Scientist: The target is a bacterial transcription regulator TrmB N-terminal domain-containing protein: MESNAFTGRLMEFGLTRQEAGIYECLLCEGKITGYEVAKLLGISRSNAYGSLASMTEKGAAYLVEEGTTKKYIPVPLEEFCKNCIRRLEETKGWLSANKPSEKSHAEGYVTIEGSKNILDMVRNLLSKVEQRAYITCTRNCLLLFLNEIELLIKAGKKVVIITDQAVRYINAKIYIGGPREMEIGIITDSKYVMTGEYGEGSMNTCLYSGQKNFVELYKRMLANEIKLLAIQEEREDQQFRIERL

The starting minibinder is: SMRRLRELLRRIAEIDDPEESARLQRKFSFALVRAAMRAQRRQRRDGSGEFDDLWALLNSFNDDDFGDSELKDRI

Co-folded model of the target and the binder:
């Protein structure tokens, strides 16, 4: 049974592949029996009723009894999603309040691997910006967190971008001449740096640190990049004027 | 490599031309960051000591050796 994008996303809310398919079936068919589910999906009646019982426990379906007949309807999609998110938020709250005591360690350098984890860290870093952020990445990468950038700009925070291609819909200072080899780099509030490689075919590995020497090194590297771009702009302007004489 | 990184750092200390100094500083900083990433991956994989050498180099970094930079301080 092939998974589609809709059922794949449902699995992120705790449904198995078969349960996600049955949920989609219920959305399309409305109130039906497990026998009708089994027939429509070409699965055994035992699997259909077992999955429907599990879905009912998970809050994805309601059991409706009509005489001696058991029928199922889907919990409306919005309600199912909101209920799952609420339960996760409550679980997070309990875990935060009851986490074990843990030994404090000085943070040195953190490795972040995997494209999903890197994107999460980018968004976490941008969400915590108080004053300013400098971002180096390809245009395609930049497009992945445009919303987070726009929130910073709307909040009056300084955003400077170094990228490889023009971007028309960002109201921030943009330098073209930026990343090498799928480079990503972010420094926030002069305090926290994440830098490495991000993108399809790259290592998808970044180093994150607030260690003073690392931050100063990154700031020097970034300042040198901007300085070279400014020197190039000045020479182009002067050359243009000379050539018109 | 640690040898190339140390050579670049030594050359930076000798350069008076602002544009050439900026180019060398950019090259050094980029190379150092990339070396640290690779060394940390190796250390996690097989426990090599290469990251300790790079860590020592990073900890010996003195920004004052690279001259004043108003732009850096604003970043």
């Amino acid at each position: 049974m092939e998974s589609n994008a809709f059922t794949g996303r449902l699995m992120e809310f705790g449904l198995t592949r078969q349960e996600a398919g049955i949920y989609e079936c219920l959305l399309c068919e409305g109130k039906i029996t497990g026998y009708e589910v089994a027939k429509l999906l070409g699965i055994s009646r035992s699997n259909a009723y077992g999955s429907l019982a599990s879905m009912t426990e998970k809050g994805a379906a309601y059991l409706v009894e009509e005489g001696t007949t058991k029928k199922y309807i889907p919990v409306p999609l919005e309600e199912f999603c909101k209920n799952c998110i609420r339960r996760l938020e409550e679980t997070k709250g309990w875990l935060s309040a009851n986490k074990p005591s843990e030994k404090s360690h000085a943070e040195g350098y953190v490795t972040i691997e995997g494209s999903k984890n890197i994107l999460d860290m980018v968004r976490n870093l941008l969400s915590k910006v108080e004053q300013r952020a400098y971002i180096t990445c390809t245009r395609n990468c930049l497009l992945l967190f445009l919303n987070e950038i726009e929130l910073l700009i709307k909040a009056g925070k300084k955003v400077v971008i170094i990228t490889d291609q023009a971007v028309r819909y960002i109201n921030a200072k943009i330098y073209i001449g930026g990343p090498r080899e799928m480079e990503i780099g972010i420094i926030t509030d002069s305090k926290y740096v994440m830098t490495g490689e991000y993108g399809e075919g790259s290592m998808n590995t970044c180093l994150y640190s607030g260690q003073k020497n690392f931050v100063e090194l990154y700031k020097r590297m970034l300042a040198n990049e901007i300085k070279l771009l400014a020197i190039q702009e000045e020479r182009e302007d002067q050359q243009f004027r000379i050539e018109r004489l | 490599s640690m040898r190339r990184l140390r050579e670049l750092l030594r050359r930076i200390a000798e350069i008076d031309d602002p544009e050439e100094s900026a180019r060398l500083q950019r090259k050094f900083s980029f190379a150092l960051v990339r070396a640290a990433m690779r060394a940390q991956r190796r250390q996690r994989r097989d426990g090599s000591g290469e990251f300790d050498d790079l860590w020592a180099l990073l900890n010996s970094f003195n920004d004052d050796d690279f001259g004043d930079s108003e732009l850096k301080d604003r970043i």

Where do they meet?

Colleague: Binder helices 2 to 4 and a connecting loop cover the target's helical stretch from Asn213 to Leu228, plus nearby strands and loops. Residues we number above 100 are the target's; the rest are the binder's. The structures are predicted, and every verdict on binding is computed from their interfaces, not measured.

Scientist: What does Arg26→Gly/Leu32→Gln do?

Colleague: Predicted affinity falls sharply. In the starting helix 2, Arg26 forms a salt bridge with Glu225 and Leu32 rests against Leu217. The variant cannot be placed reliably, but losing a charge pair and a hydrophobic contact could both hurt, and glycine may loosen the helix.

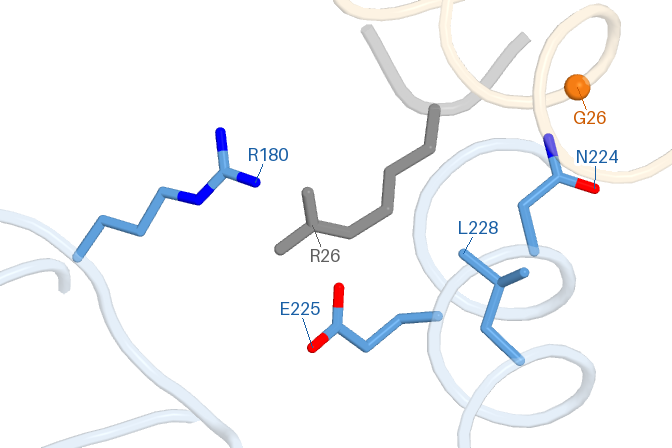
Arg26→Gly laid onto the earlier pose near Arg180, Asn224, Glu225 and Leu228, with the old side chain gray, the new residue orange and target residues blue. In every panel, a dashed line is a polar contact in that particular model; the text counts only contacts that most of the models share.

Scientist: And Phe61→Leu/Gly67→Pro, in the loop?

Colleague: Predicted affinity holds about level, so the start remains the best design so far. Leucine keeps phenylalanine's contact with Leu217. Proline gives up glycine's backbone hydrogen bond to Arg220, which seems dispensable in this pairing.

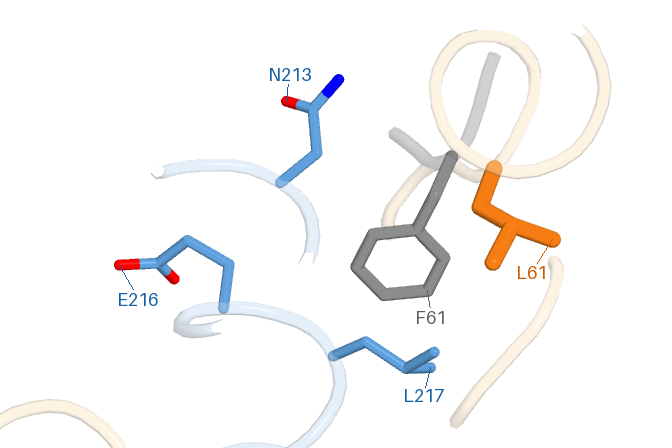
Phe61→Leu beside Asn213, Glu216 and Leu217.

Scientist: What about Leu71→Ile/Arg74→Gln, in helix 4?

Colleague: There is little change in predicted affinity, and neither is kept. Isoleucine still meets Ala223 and Ile226, adding Lys227. Position 74 bonds to Arg132 through its backbone, which glutamine can also supply.

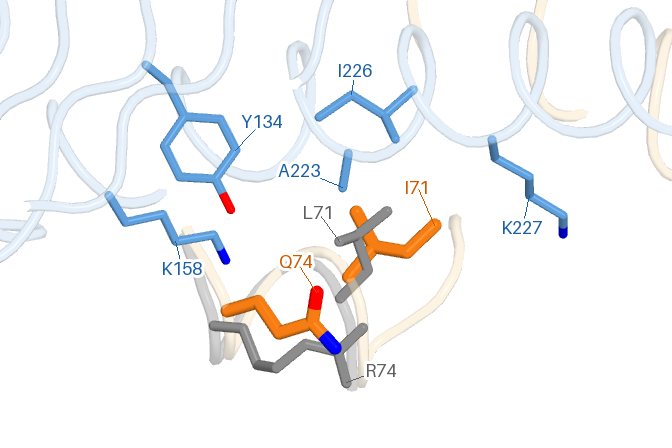
Leu71→Ile/Arg74→Gln with Tyr134, Lys158, Ala223, Ile226 and Lys227.

Scientist: How does Glu19→Asp/Leu58→Val fare?

Colleague: Predicted affinity falls. Originally Glu19 pairs with Arg235, while Leu58 in helix 3 touches Tyr109 and Leu217. Both replacements are shorter and may not reach their partners, though the variant's placement is too uncertain to tell.

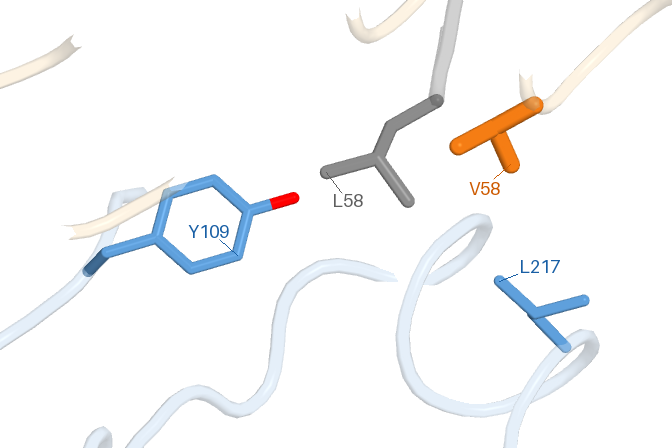
Leu58→Val near Tyr109 and Leu217.

Scientist: And Asn59→Ser?

Colleague: It leaves predicted affinity about the same and is not retained. This helix 3 asparagine only grazes Gln211 and Asn213, and serine grazes Asn213, so little seems at stake.

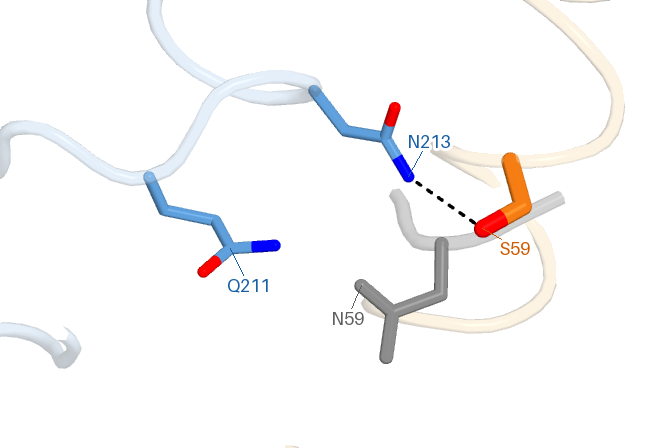
Asn59→Ser beside Gln211 and Asn213.

Scientist: What happens with Lys72→Asp/Asp73→Trp?

Colleague: Predicted affinity falls below the start's. In helix 4, Lys72 pairs with Glu216 and lies against Lys219 and Arg220, whereas Asp73 hardly reaches the target. Aspartate at 72 might repel Glu216, but there is no dependable model of this complex, and tryptophan could share the blame.

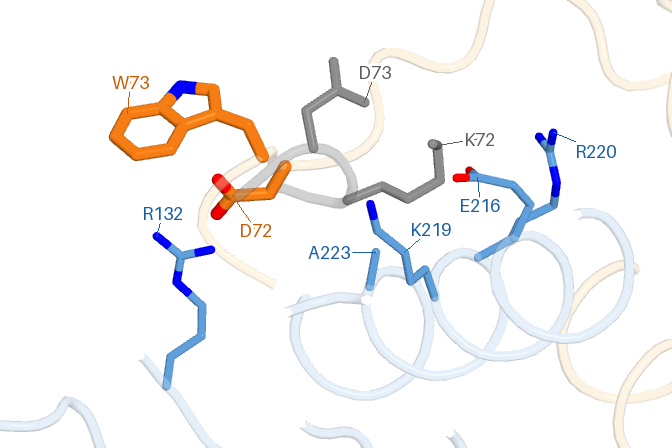
Lys72→Asp/Asp73→Trp with Arg132, Glu216, Lys219, Arg220 and Ala223.

Scientist: What about Met37→Ala, in helix 2?

Colleague: Predicted affinity barely moves, so methionine stays. It contacts Gly196 and Leu207, while alanine only brushes Thr111, Glu113 and Thr205. The binder's Val33 picks up Gly196 and Cys206, perhaps compensating.

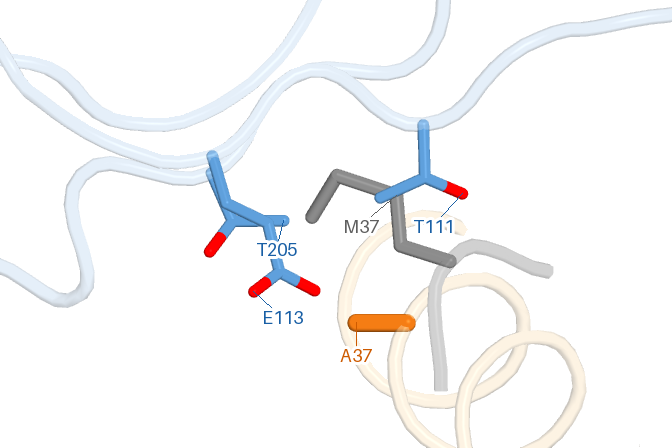
Met37→Ala near Thr111, Glu113 and Thr205, with the old binder laid onto the new pose.

Scientist: And Phe61→Leu/Asp63→Trp?

Colleague: That brings a steep fall in predicted affinity. In the starting loop, Phe61 touches Leu217 and Asp63 forms a salt bridge with Arg220. Leu61 is tolerated in the earlier variant, so suspicion rests on the bulky tryptophan or the combination, although the new contacts cannot be assigned.

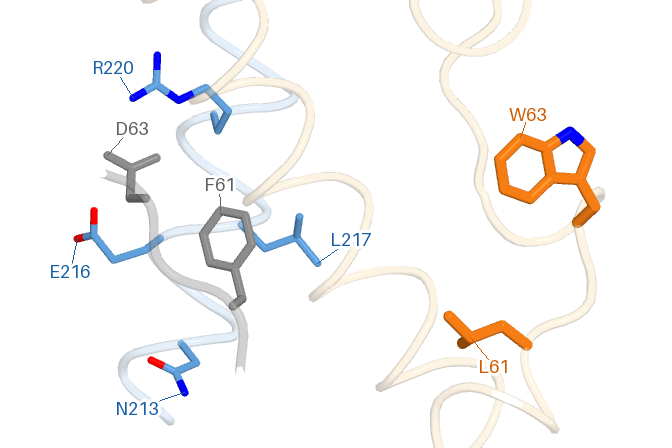
Phe61→Leu/Asp63→Trp laid onto the earlier pose near Asn213, Glu216, Leu217 and Arg220.

Scientist: How does Ser29→Val/Gln40→Asn fare?

Colleague: Predicted affinity rises, making this the best design so far. Both sit in helix 2. Like serine, valine meets Leu217 and Met221, and it plausibly suits those hydrophobic partners better. Asparagine keeps glutamine's hydrogen bonds to Thr111 and the Tyr109 backbone. Neither change can be credited alone.

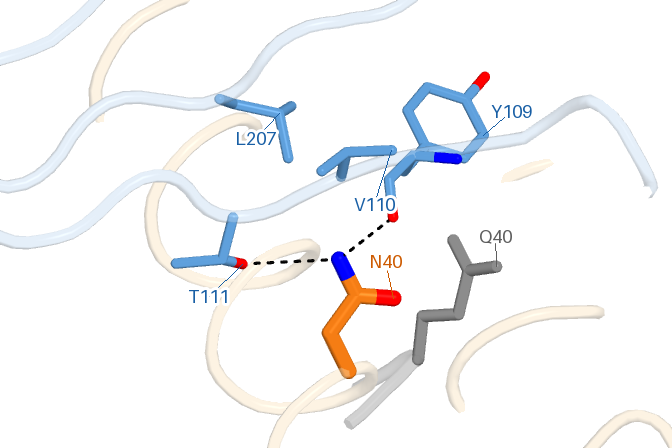
Gln40→Asn near Tyr109, Val110, Thr111 and Leu207, with the old binder laid onto the new pose.

Scientist: From there, what does Asn40→Tyr do?

Colleague: Predicted affinity falls, so asparagine stays. Tyrosine leans on Thr111 but loses both hydrogen bonds, suggesting that this spot prefers an amide to a large ring.

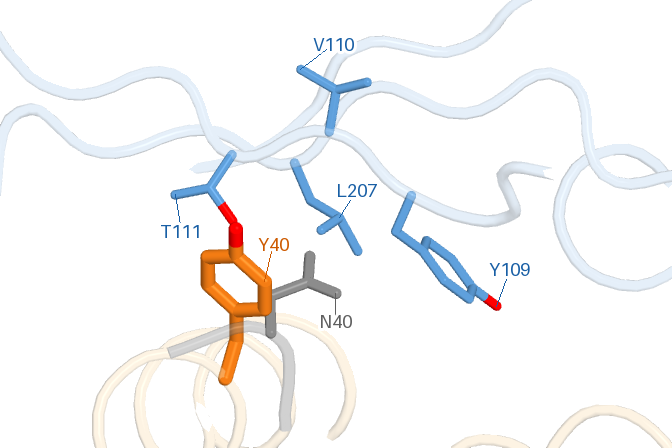
Asn40→Tyr beside Tyr109, Val110, Thr111 and Leu207.

Scientist: And Asp63→Phe?

Colleague: With this change predicted affinity rises, and it carries forward. Phenylalanine trades the Arg220 salt bridge for packing against Asn213, Glu216, Leu217 and Arg220, plus a backbone hydrogen bond to Arg220. Broader contact may help, as may removing a negative charge near Glu216.

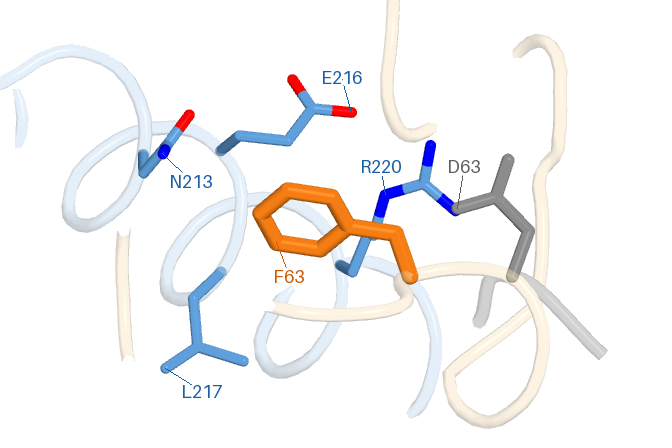
Asp63→Phe among Asn213, Glu216, Leu217 and Arg220.

Scientist: What about Phe63→Glu?

Colleague: Here predicted affinity falls. Glutamate restores the Arg220 salt bridge, but loses the packing against Asn213, Glu216 and Leu217 and puts its charge near Glu216. The bridge apparently cannot offset those costs.

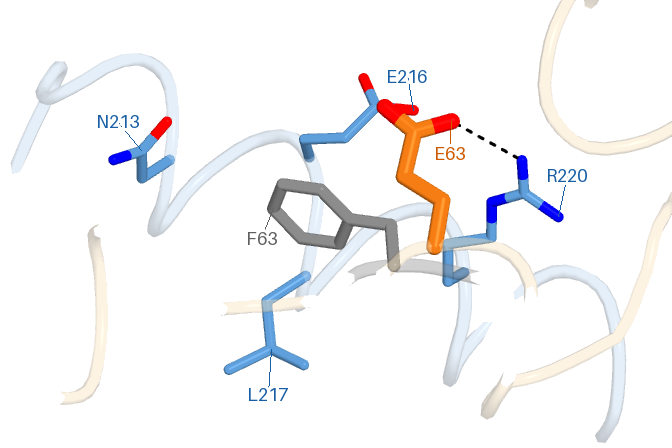
Phe63→Glu among Asn213, Glu216, Leu217 and Arg220.

Scientist: And Phe63→Lys?

Colleague: Predicted affinity is essentially unchanged, and phenylalanine stays. Lysine's long chain still lies along Asn213, Glu216 and Arg220, and the backbone bond survives. An aromatic ring therefore seems optional; packing without negative charge may be what counts.

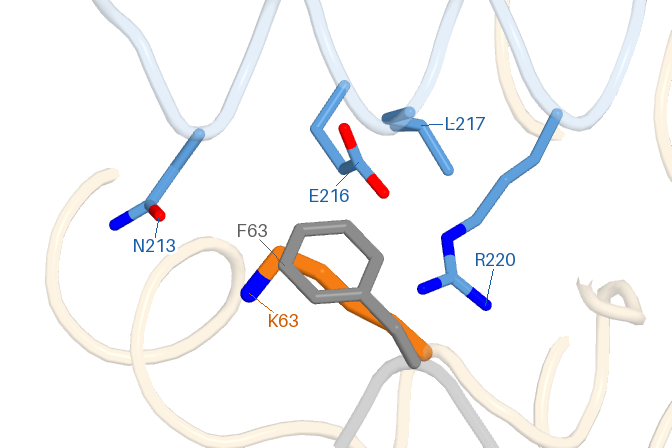
Phe63→Lys among Asn213, Glu216, Leu217 and Arg220.

Scientist: What happens with Phe61→Ile?

Colleague: A rise in predicted affinity makes this the best design so far. Either side chain touches Leu217. Elsewhere, the binder's Gln25 gains contact with Met221, while Asn40 and Leu58 lose hydrogen bonds to Tyr109 and Asn213, respectively. These contacts do not clearly explain the gain.

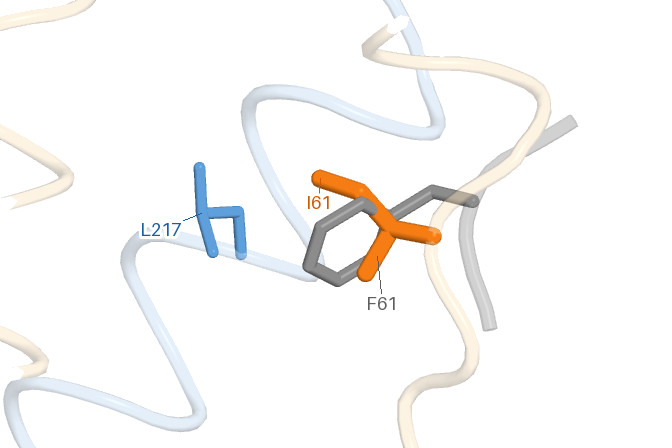
Phe61→Ile beside Leu217.

Scientist: How does Asn40→Gln/Trp55→Leu fare?

Colleague: Predicted affinity rises, and both changes are kept. Asn40 now hydrogen-bonds only to Thr111; glutamine, the starting residue, also reaches the backbones of Tyr109 and Thr111. In helix 3, leucine retains tryptophan's contact with Tyr109 but not Gln211. The added bonds may help, though the two effects cannot be separated.

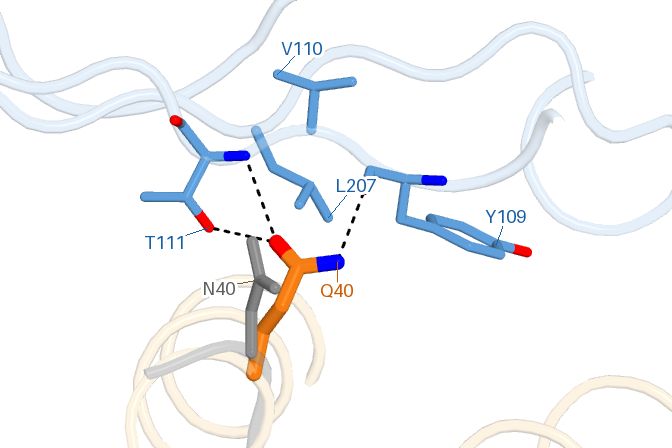
Asn40→Gln beside Tyr109, Val110, Thr111 and Leu207.

Scientist: Which design is best overall?

Colleague: The one carrying Ser29→Val/Trp55→Leu/Phe61→Ile/Asp63→Phe, with a confidently modelled interface and predicted affinity far above the start's: SMRRLRELLRRIAEIDDPEESARLQRKFVFALVRAAMRAQRRQRRDGSGEFDDLLALLNSINFDDFGDSELKDRI

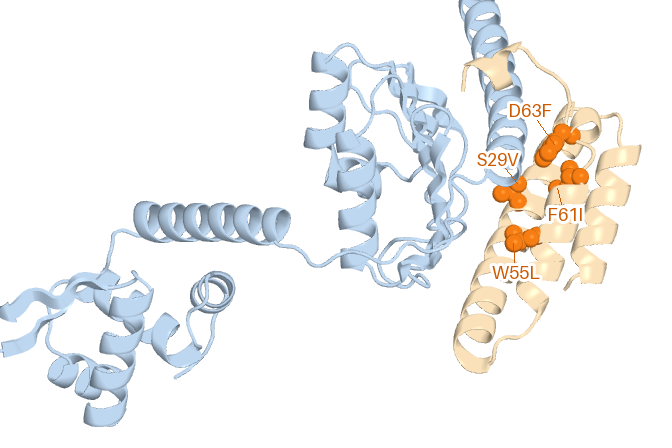
The final complex, with the target pale blue, the binder pale orange and side chains differing from the start as orange spheres.

Scientist: So what does this target want from a binder?

Colleague: The predictions favor hydrophobic side chains around the target's Phe214, Leu217 and Met221, supplied by Val29, Val33, Leu58 and Ile61. Phe51 and Leu55 cover Tyr109, while Leu71 and Ile75 meet the patch around Ala223. Position 63 does best with phenylalanine or lysine, and position 40 with an amide that can bond to Thr111 and the nearby backbone. Arg26 and Lys72 provide positive partners for Glu225 and Glu216.

The predictions disfavor acidic residues at 63 and tyrosine at 40. They also argue against Gly26 with Gln32, Asp19 with Val58, Asp72 with Trp73, and Leu61 with Trp63, although those warnings apply to the pairs rather than to either member alone.